# A nanobody against the histidine patch of a clostridial sigma factor

A histidine flanked by two phenylalanines marks this site on an RNA polymerase sigma factor from Clostridia. It lies on a helix, with leucines and arginines nearby, and the binder was a nanobody of 117 residues. Every structure and binding outcome here came from computational prediction, and nothing was measured in an assay.

Target sequence: MCPQQATDENYVGKMPNDEKLDEKIIKQVLSGDTGAFAIIVDRYKNRVFTMAYRMLSSREEAEDVSQETFIKIYRSLKTYDAGRTKFSTWVYRITYNLCIDYLRKRKEAAPLEEDILAASSGTPEEITEARDSAVRLHQAVQNLPEEYRVPLMLFHFQGLSYQEICRVLNVPMSIVKNRLFRARKLLREKLDGGEGSGM

Starting nanobody: QVQLQESGGGLVQPGGSLRLSCAASGFTFSTSGMRWYRQAPGEEREFVAFINPSGSLTNYADSVKGRFTISRDNGKNTLYLQMNSLKPEDTAVYFCVALELTAPPSWGQGTQVTVSS

Folding the sequences together gives this model.
């Protein structure tokens, strides 16, 4: 059970036309103009890729999820119900589910080390310390159980509200808050109890 | 220790504008997501806006979409909220909130915004 949530994750000075355009394009595709689907891809490809990249920390997997997401959107478009949810929310839920599938496959196939490019300029000593700290934080986040890692990333990097996270994950608000609390606690324990500097 | 100091609140007539600022210290501002929340008397705190560390991604509550703009200056460790077309319903204490991965969100003391004719 999860409250309805109407907010988009991307605000770029949006006009009402964005939502009207989505509905128009969907109607065109469903009426047989399948070429119109390319417009949906163009409108959402960067948003889908950004979400997938933040969840998977792998450009290759994020590209794969992005392609698979649009195939699934196309195949499932008939089932979309504008009366129950906004199209953008529906797209993000599909993206989330595919990312979860990839994360589960990754655990079965042994984790891969991923580079996150967060380079900073500064003295050689400062650059090395910043890189080491970022690598440790990334590894600690990757080692979190999925149920804690996902809400943490949605809240802290994608900027979703608690209600938006509830809708994406299909869990109650109390679960989202509890998982975020535990995720932060686990990260503190790993970074403080380990060999490193804190974040 | 994280320190967040909001400023720029005040009394303004409906339709007016205000720009809130939040000076941040005690953490690495440039790698932290930032949010604005607000709280009207007798109400729970309400999400207003989010901006990611680089400033390339923002998110807004529906009630302020198109009227408010969140921005940041990582060189000055400062978060901003430009509020245009203010309504009486925007009257609240506005809080700056810092998001660190290993800690609960850190809250500022808040700045009062009052929209009244």
């Amino acid at each position: 059970m999860c409250p309805q949530q109407a907010t988009d994750e991307n605000y770029v000075g949006k006009m009402p036309n964005d939502e009207k355009l989505d509905e128009k394009i969907i109607k065109q595709v469903l009426s047989g103009d399948t070429g119109a689907f390319a417009i949906i891809v163009d409108r959402y490809k960067n948003r889908v890729f950004t979400m997938a990249y933040r969840m998977l920390s792998s450009r290759e997997e994020a590209e794969d999820v992005s392609q698979e997401t649009f195939i699934k959107i196309y195949r499932s478009l008939k089932t979309y119900d504008a009366g129950r949810t906004k199209f953008s929310t529906w797209v993000y839920r599909i993206t989330y589910n595919l990312c979860i599938d990839y994360l589960r496959k990754r655990k079965e196939a042994a984790p891969l080390e991923e580079d996150i490019l967060a380079a900073s300029s500064g003295t050689p000593e400062e650059i090395t310390e910043a890189r080491d700290s970022a690598v440790r934080l990334h590894q600690a986040v990757q080692n979190l159980p999925e149920e804690y890692r996902v809400p943490l990333m949605l809240f802290h990097f994608q900027g979703l509200s608690y209600q938006e996270i509830c809708r994406v994950l299909n869990v109650p608000m109390s679960i989202v808050k509890n998982r975020l609390f535990r995720a932060r606690k686990l990260l503190r324990e790993k970074l403080d109890g380990g060999e490193g500097s804190g974040m | 220790q994280v320190q967040l100091q909001e400023s720029g609140g005040g009394l303004v007539q409906p339709g007016g504008s205000l720009r809130l600022s939040c000076a941040a210290s005690g953490f690495t501002f440039s790698t932290s997501g930032m949010r604005w929340y607000r709280q009207a008397p007798g109400e729970e705190r309400e999400f207003v806006a989010f901006i990611n560390p680089s400033g390339s991604l923002t998110n807004y509550a529906d009630s302020v979409k198109g009227r408010f703009t969140i921005s940041r200056d990582n060189g000055k460790n400062t978060l901003y909220l430009q509020m245009n077309s203010l309504k009486p319903e925007d009257t609240a204490v506005y809080f700056c909130v810092a998001l660190e991965l290993t800690a609960p969100p850190s809250w500022g003391q808040g700045t009062q915004v009052t929209v009244s004719s």

Numbering runs sequentially along each chain, with no antibody scheme applied.

That histidine is the target's His156. At the start, CDR3 laid Leu99 against it and Phe155, while Leu101 sat among the target's Leu137, Leu152, His156 and Phe157. Binder Thr102 reached target Leu187 and Arg188. Arg35 of CDR1 hydrogen-bonded to the target backbone at Phe155 and Leu160, and Phe50 of CDR2 rested on the target's Gln158 and Gly159.

## The edge of CDR2

Round 1 put serine in place of Thr58, and the bottom line was essentially unchanged predicted binding. Neither residue held a lasting contact with the target, so the missing methyl group presumably cost little. The binder moved somewhat, bringing its Pro105 against target Phe155, but the starting design remained the current lead.

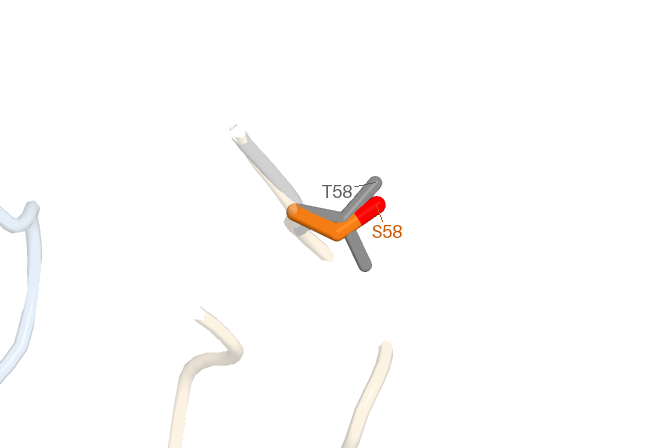
Serine in place of Thr58, with the old binder overlaid on the new pose and no target residue near enough to draw; close-ups show old side chains gray, new ones orange and target residues blue. Only one of the repeated predictions is pictured each time, with dashes for its possible hydrogen bonds; the text follows the consensus of the predictions, so the two can differ.

Round 2 brought isoleucine in place of Thr58, which did not appreciably change predicted binding. The larger, greasier side chain found no steady partner either, although binder Arg35 added a hydrogen bond to the backbone of target Gly159. Thr58 stayed.

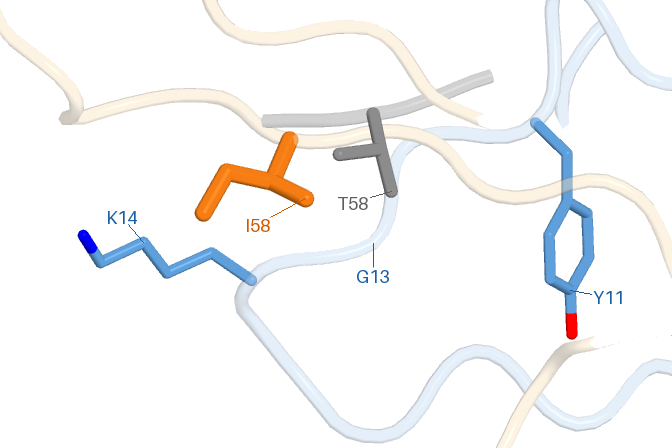
Isoleucine in place of Thr58, with target Tyr11, Gly13 and Lys14.

## CDR3 and the loops beside it

Round 3 combined asparagine in place of Leu57, leucine in place of Glu100, and glycine in place of both Ala103 and Pro104. What these swaps did to predicted binding was weaken it. Ala103 had made a backbone hydrogen bond to target Arg184, while the other three only grazed the target. The variant could not be placed reliably and was dropped. Adjacent glycines may have loosened CDR3, but no single swap could be blamed.

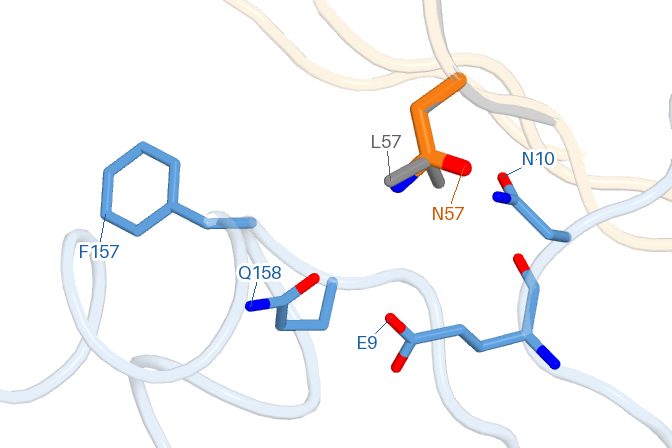
Asparagine in place of Leu57, overlaid on the earlier design's pose, with target Glu9, Asn10, Phe157 and Gln158.

With phenylalanine in place of Leu101, round 4 ranked above the current lead in predicted binding and replaced it. The ring kept the leucine's contacts with target Leu137, Leu152, His156 and Phe157, and extended to Leu187. Covering more of this largely hydrophobic pocket probably helped. As the pose adjusted, binder Lys65 also formed a salt bridge with target Glu19.

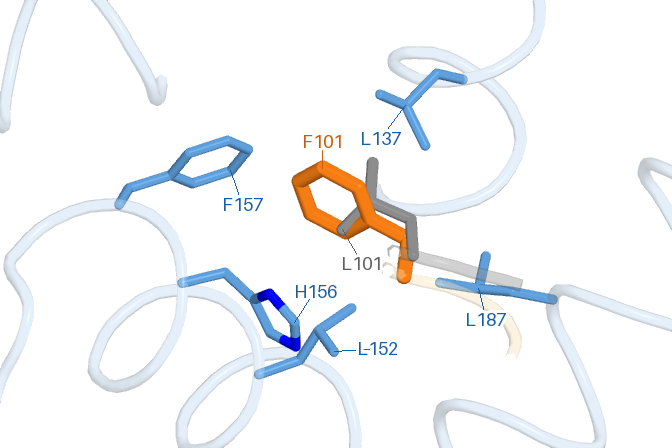
Phenylalanine in place of Leu101, with target Leu137, Leu152, His156, Phe157 and Leu187.

Round 5 put tyrosine in place of Ser32 in CDR1, and the upshot was poorer predicted binding. The binder shifted, but neither side chain engaged the target consistently, so the contacts did not explain the loss. The current lead kept its serine.

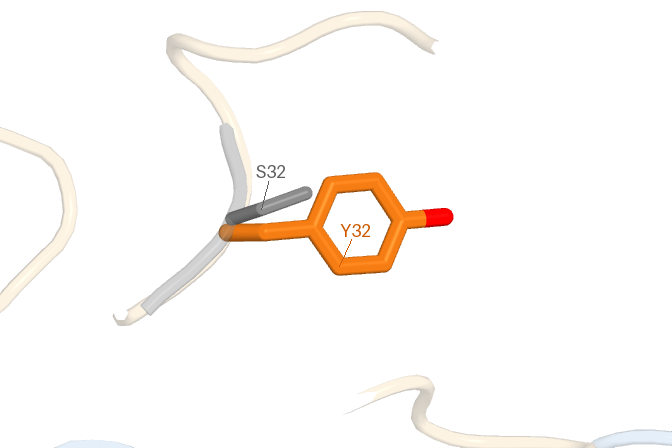
Tyrosine in place of Ser32, with the old binder overlaid on the new pose and no target residue within drawing range.

Round 6 brought asparagine in place of Pro53, phenylalanine in place of Leu57, serine in place of Phe101 and leucine in place of Ala103. Together they hurt predicted binding badly, and no dependable pose emerged. Phe101 had filled the hydrophobic pocket and Leu57 had leaned on target Gln158, whereas the other two contributed little contact. A small polar serine in that pocket was the obvious suspect, though it was never tested alone.

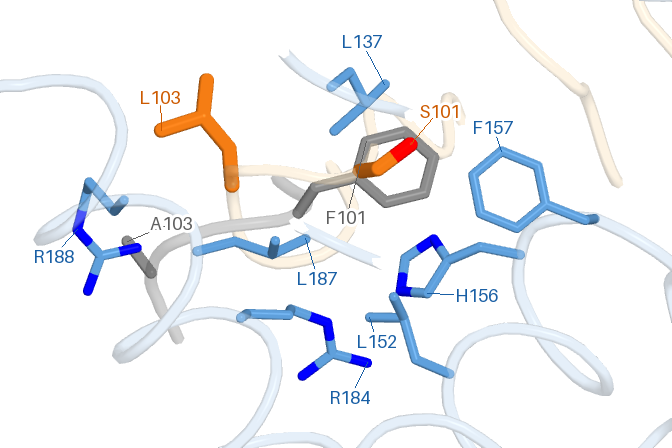
Serine in place of Phe101 and leucine in place of Ala103, with target residues including Leu137, His156, Phe157, Arg184 and Leu187.

Round 7 introduced lysine in place of Arg35, isoleucine in place of Leu99, glycine in place of Ala103 and threonine in place of Pro104. Their effect was to weaken predicted binding greatly, again leaving the pose unresolved. Arg35 had bonded to the target backbone at Phe155 and Leu160, and Leu99 had covered Phe155 and His156; the other two were peripheral. Lysine keeps the charge but lacks arginine's broad array of hydrogen-bond donors, which may have mattered. The Phe101 design remained the current lead.

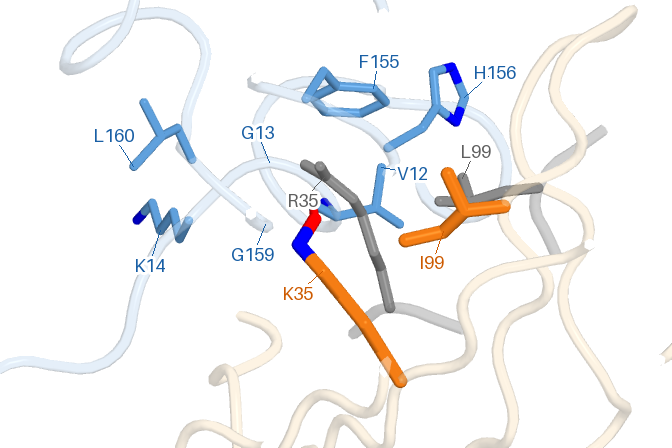
Lysine in place of Arg35 and isoleucine in place of Leu99, with target residues including Phe155, His156, Gly159 and Leu160.

Round 8 had aspartate in place of Asn52, histidine in place of Leu99, leucine in place of Phe101 and glycine in place of Ala103. With these, the binder ranked above the current lead in predicted binding, and all four were carried forward. Asn52 had lacked a steady partner, but aspartate formed a salt bridge with target Arg54. His99 kept the packing against target Phe155 but not His156, Leu101 gave up target Leu187, and Gly103 remained marginal.

CDR2 also resettled. Binder Phe50 and Pro53 met target Phe157, and the backbone of binder Thr58 bonded to target Arg47. Binder Phe47 left target Ser161, and binder Asn59 lost its packing on target Gly159 and its bond to Glu164. The gain belonged to the set as a whole, but it showed that glycine at 103 could be tolerated.

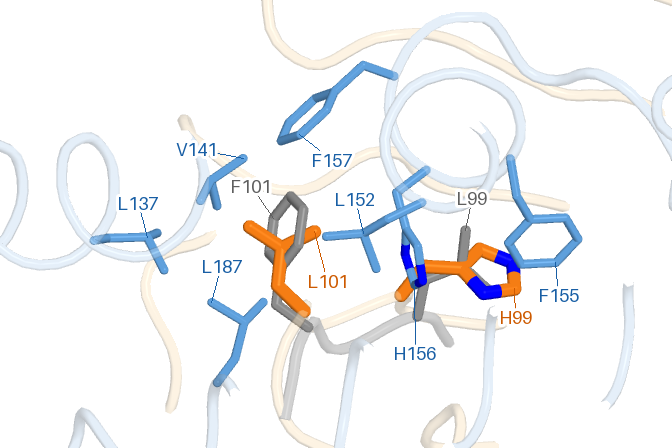
Leucine in place of Phe101 and histidine in place of Leu99, with target residues including Leu137, Leu152, Phe155, His156 and Phe157.

## The CDR2 face and its surroundings

Round 9 put tyrosine in place of Phe50, and the bottom line was far poorer predicted binding. Phenylalanine had lain along the target from His156 to Gly159. Tyrosine hydrogen-bonded to the His156 backbone but packed only against Gln158 and Gly159. Binder Pro53 left target Phe157, and binder Asn59 lost bonds to target Arg47 and Gln158 while regaining Glu164. Accommodating the hydroxyl apparently displaced a well-fitted surface, and the swap was dropped.

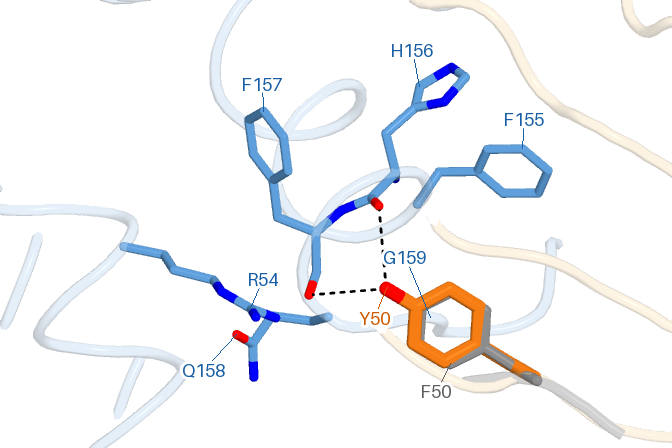
Tyrosine in place of Phe50, with target Arg54 and the stretch from Phe155 to Gly159.

Round 10 concerned aspartate in place of Ser56, which made no real difference to predicted binding. The serine's backbone had bonded to target Asn46, while aspartate held no lasting contact. That bond was seemingly dispensable, though the current lead retained Ser56.

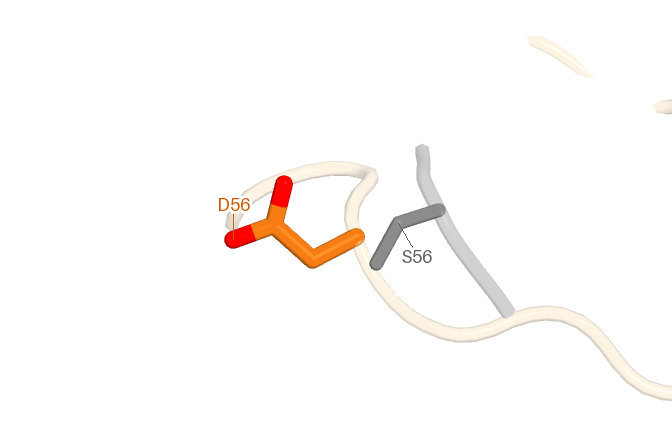
Aspartate in place of Ser56, with no target residue close enough to show.

Round 11 combined glycine in place of Asp52, leucine in place of Pro53, glycine in place of Leu101 and serine in place of Thr102. What they did to predicted binding was weaken it sharply. The salt bridge to target Arg54 vanished, and the binder adopted a different pose. Gly101 and Ser102 ended up by target Phe181, abandoning the pocket and the Leu187–Arg188 contacts, while Leu53 moved onto target Leu137, His156 and Phe157. Removing several anchors together probably let the binder reorient, and none of the swaps was kept.

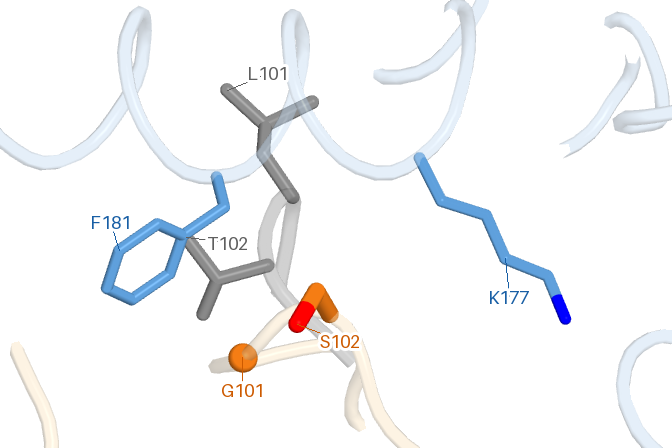
Glycine in place of Leu101 and serine in place of Thr102, with the old binder overlaid on the new pose, beside target Lys177 and Phe181.

With aspartate in place of Leu57, round 12 ranked far below the current lead in predicted binding. Leucine had nestled against target Thr50 and Gln158. Aspartate instead formed a salt bridge with target Arg47, while binder Thr58 and Asn59 lost their hydrogen bonds to that arginine, and Asn59 its bond to Gln158. The new charge pair seemed a poor exchange for the packing and bonds it displaced.

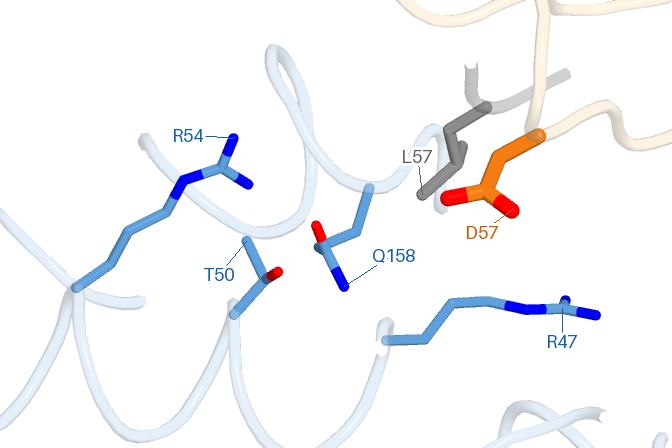
Aspartate in place of Leu57, with target Arg47, Thr50, Arg54 and Gln158.

Round 13 put serine in place of Asp52, and the net result was poorer predicted binding. Short and neutral, serine lost the salt bridge to target Arg54 and merely brushed Phe157. Binder Lys65 also parted from target Asp18, although binder Thr31 gained target Leu137. This single swap supported the value of a negative charge at 52, so aspartate stayed.

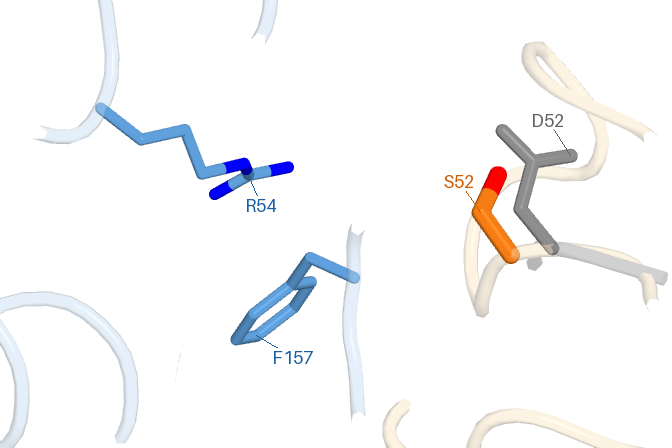
Serine in place of Asp52, with target Arg54 and Phe157.

Round 14 turned to leucine in place of Phe50, which hurt predicted binding severely. Leucine only skimmed target Phe157, Gln158 and Gly159. Binder Arg35 lost its packing on target Phe155, and binder Thr58 and Asn59 released target Arg47. New contacts, including a bond from binder His99 to target His156, did not compensate. Hydrophobicity alone was apparently insufficient without the flat ring, and Phe50 stayed.

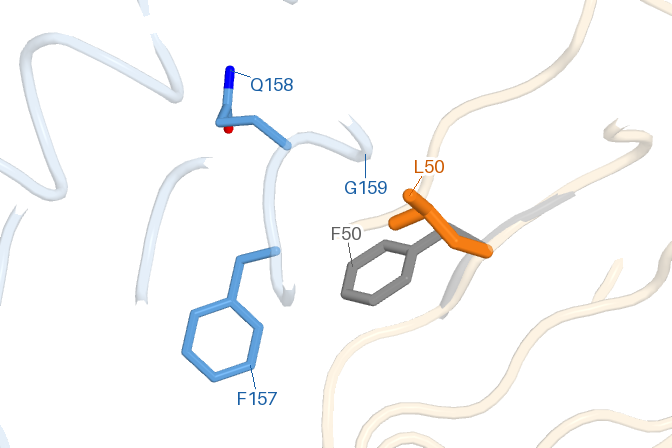
Leucine in place of Phe50, with the old binder overlaid on the new pose, beside target Phe157, Gln158 and Gly159.

## CDR1 and the CDR2 face

Round 15 revisited tyrosine in place of Ser32, now on the round 8 design. What it did to predicted binding was strengthen it, and this variant became the current lead. Neither residue made steady contact with the target, so the interface offered no explanation. Since the same swap had lost ground in round 5, its effect appeared to depend on the rest of the binder.

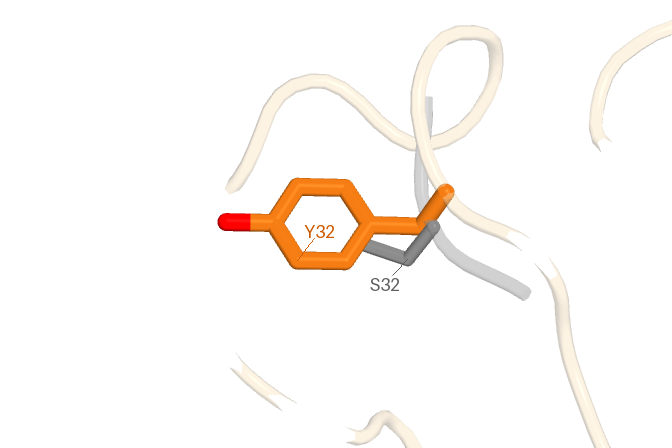
Tyrosine in place of Ser32, with no target residue near enough to appear.

Round 16 had tryptophan in place of Phe50, threonine in place of Ser56, asparagine in place of Thr58 and aspartate in place of Asn59. With these, the binder ranked far below the current lead in predicted binding. Tryptophan missed target His156, and positions 56 and 58 lost their backbone bonds to target Asn46 and Arg47. Asp59 formed a salt bridge with Arg47 but gave up the bonds to the Gln158 and Gly159 backbone, where a carboxylate cannot donate as an amide can. Binder Arg35 also lost target Leu160, and binder Asp62 lost target Lys86. The damage could not be apportioned among the swaps.

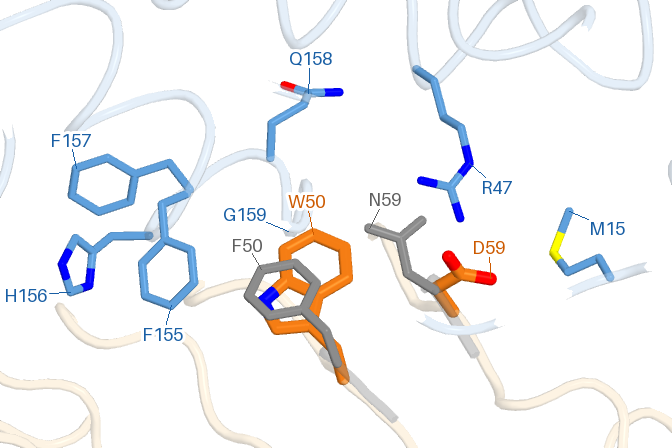
Tryptophan in place of Phe50 and aspartate in place of Asn59, with target residues including Arg47 and Phe155 through Gly159.

Round 17 put tyrosine in place of Phe50 on the Tyr32 design, and the bottom line was much poorer predicted binding. As in round 9, tyrosine bonded to the target's His156 backbone at the expense of packing on His156 and Phe157. Binder Asn59 lost target Gln158, and the salt bridge from binder Asp62 to target Lys86 broke. Again, the hydroxyl seemed to spoil the fit.

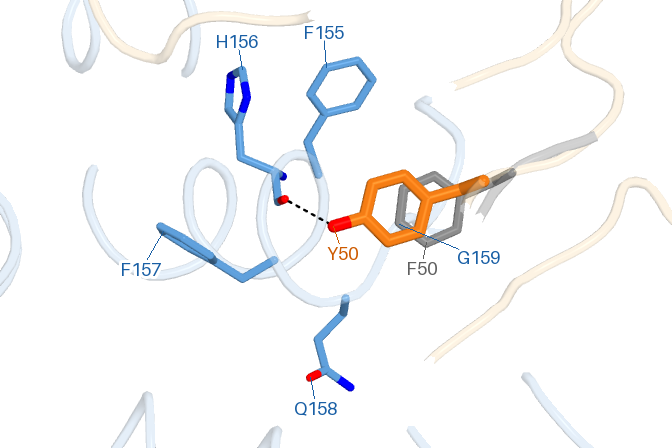
Tyrosine in place of Phe50, with the target stretch from Phe155 to Gly159.

## What this surface asks of a binder

The best design came from round 15. It had a confidently modelled interface and far better predicted binding than the start, from which it differed by Tyr32, Asp52, His99 and Gly103.

Final nanobody: QVQLQESGGGLVQPGGSLRLSCAASGFTFSTYGMRWYRQAPGEEREFVAFIDPSGSLTNYADSVKGRFTISRDNGKNTLYLQMNSLKPEDTAVYFCVAHELTGPPSWGQGTQVTVSS

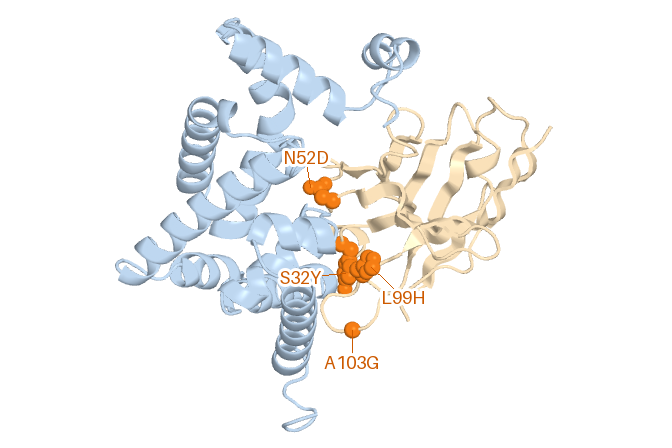
The final complex, with the target pale blue, the binder pale orange and the side chains that differ from the start as orange spheres.

The predictions favored phenylalanine at binder position 50, lying along target His156 to Gly159, and a sizeable hydrophobic residue at 101 in the pocket beside Leu137 and Leu152. Leucine served there, though phenylalanine did better when compared alone. They also favored aspartate at 52 opposite target Arg54, and leucine at 57 against target Arg47, Thr50 and Gln158.

Binder Arg35 and Asn59 supplied hydrogen bonds to the target backbone, His99 covered target Phe155, and Thr102 met target Leu187 and Arg188, although none of these positions was varied alone. Tyrosine at 32 was favored only in the later background.

The predictions argued against tyrosine or leucine at 50 and, less directly, against tiny residues at 101. They also disfavored adding an acid simply because an arginine was close: aspartate suited position 52, but at 57 its salt bridge came at the cost of the surrounding packing and hydrogen bonds.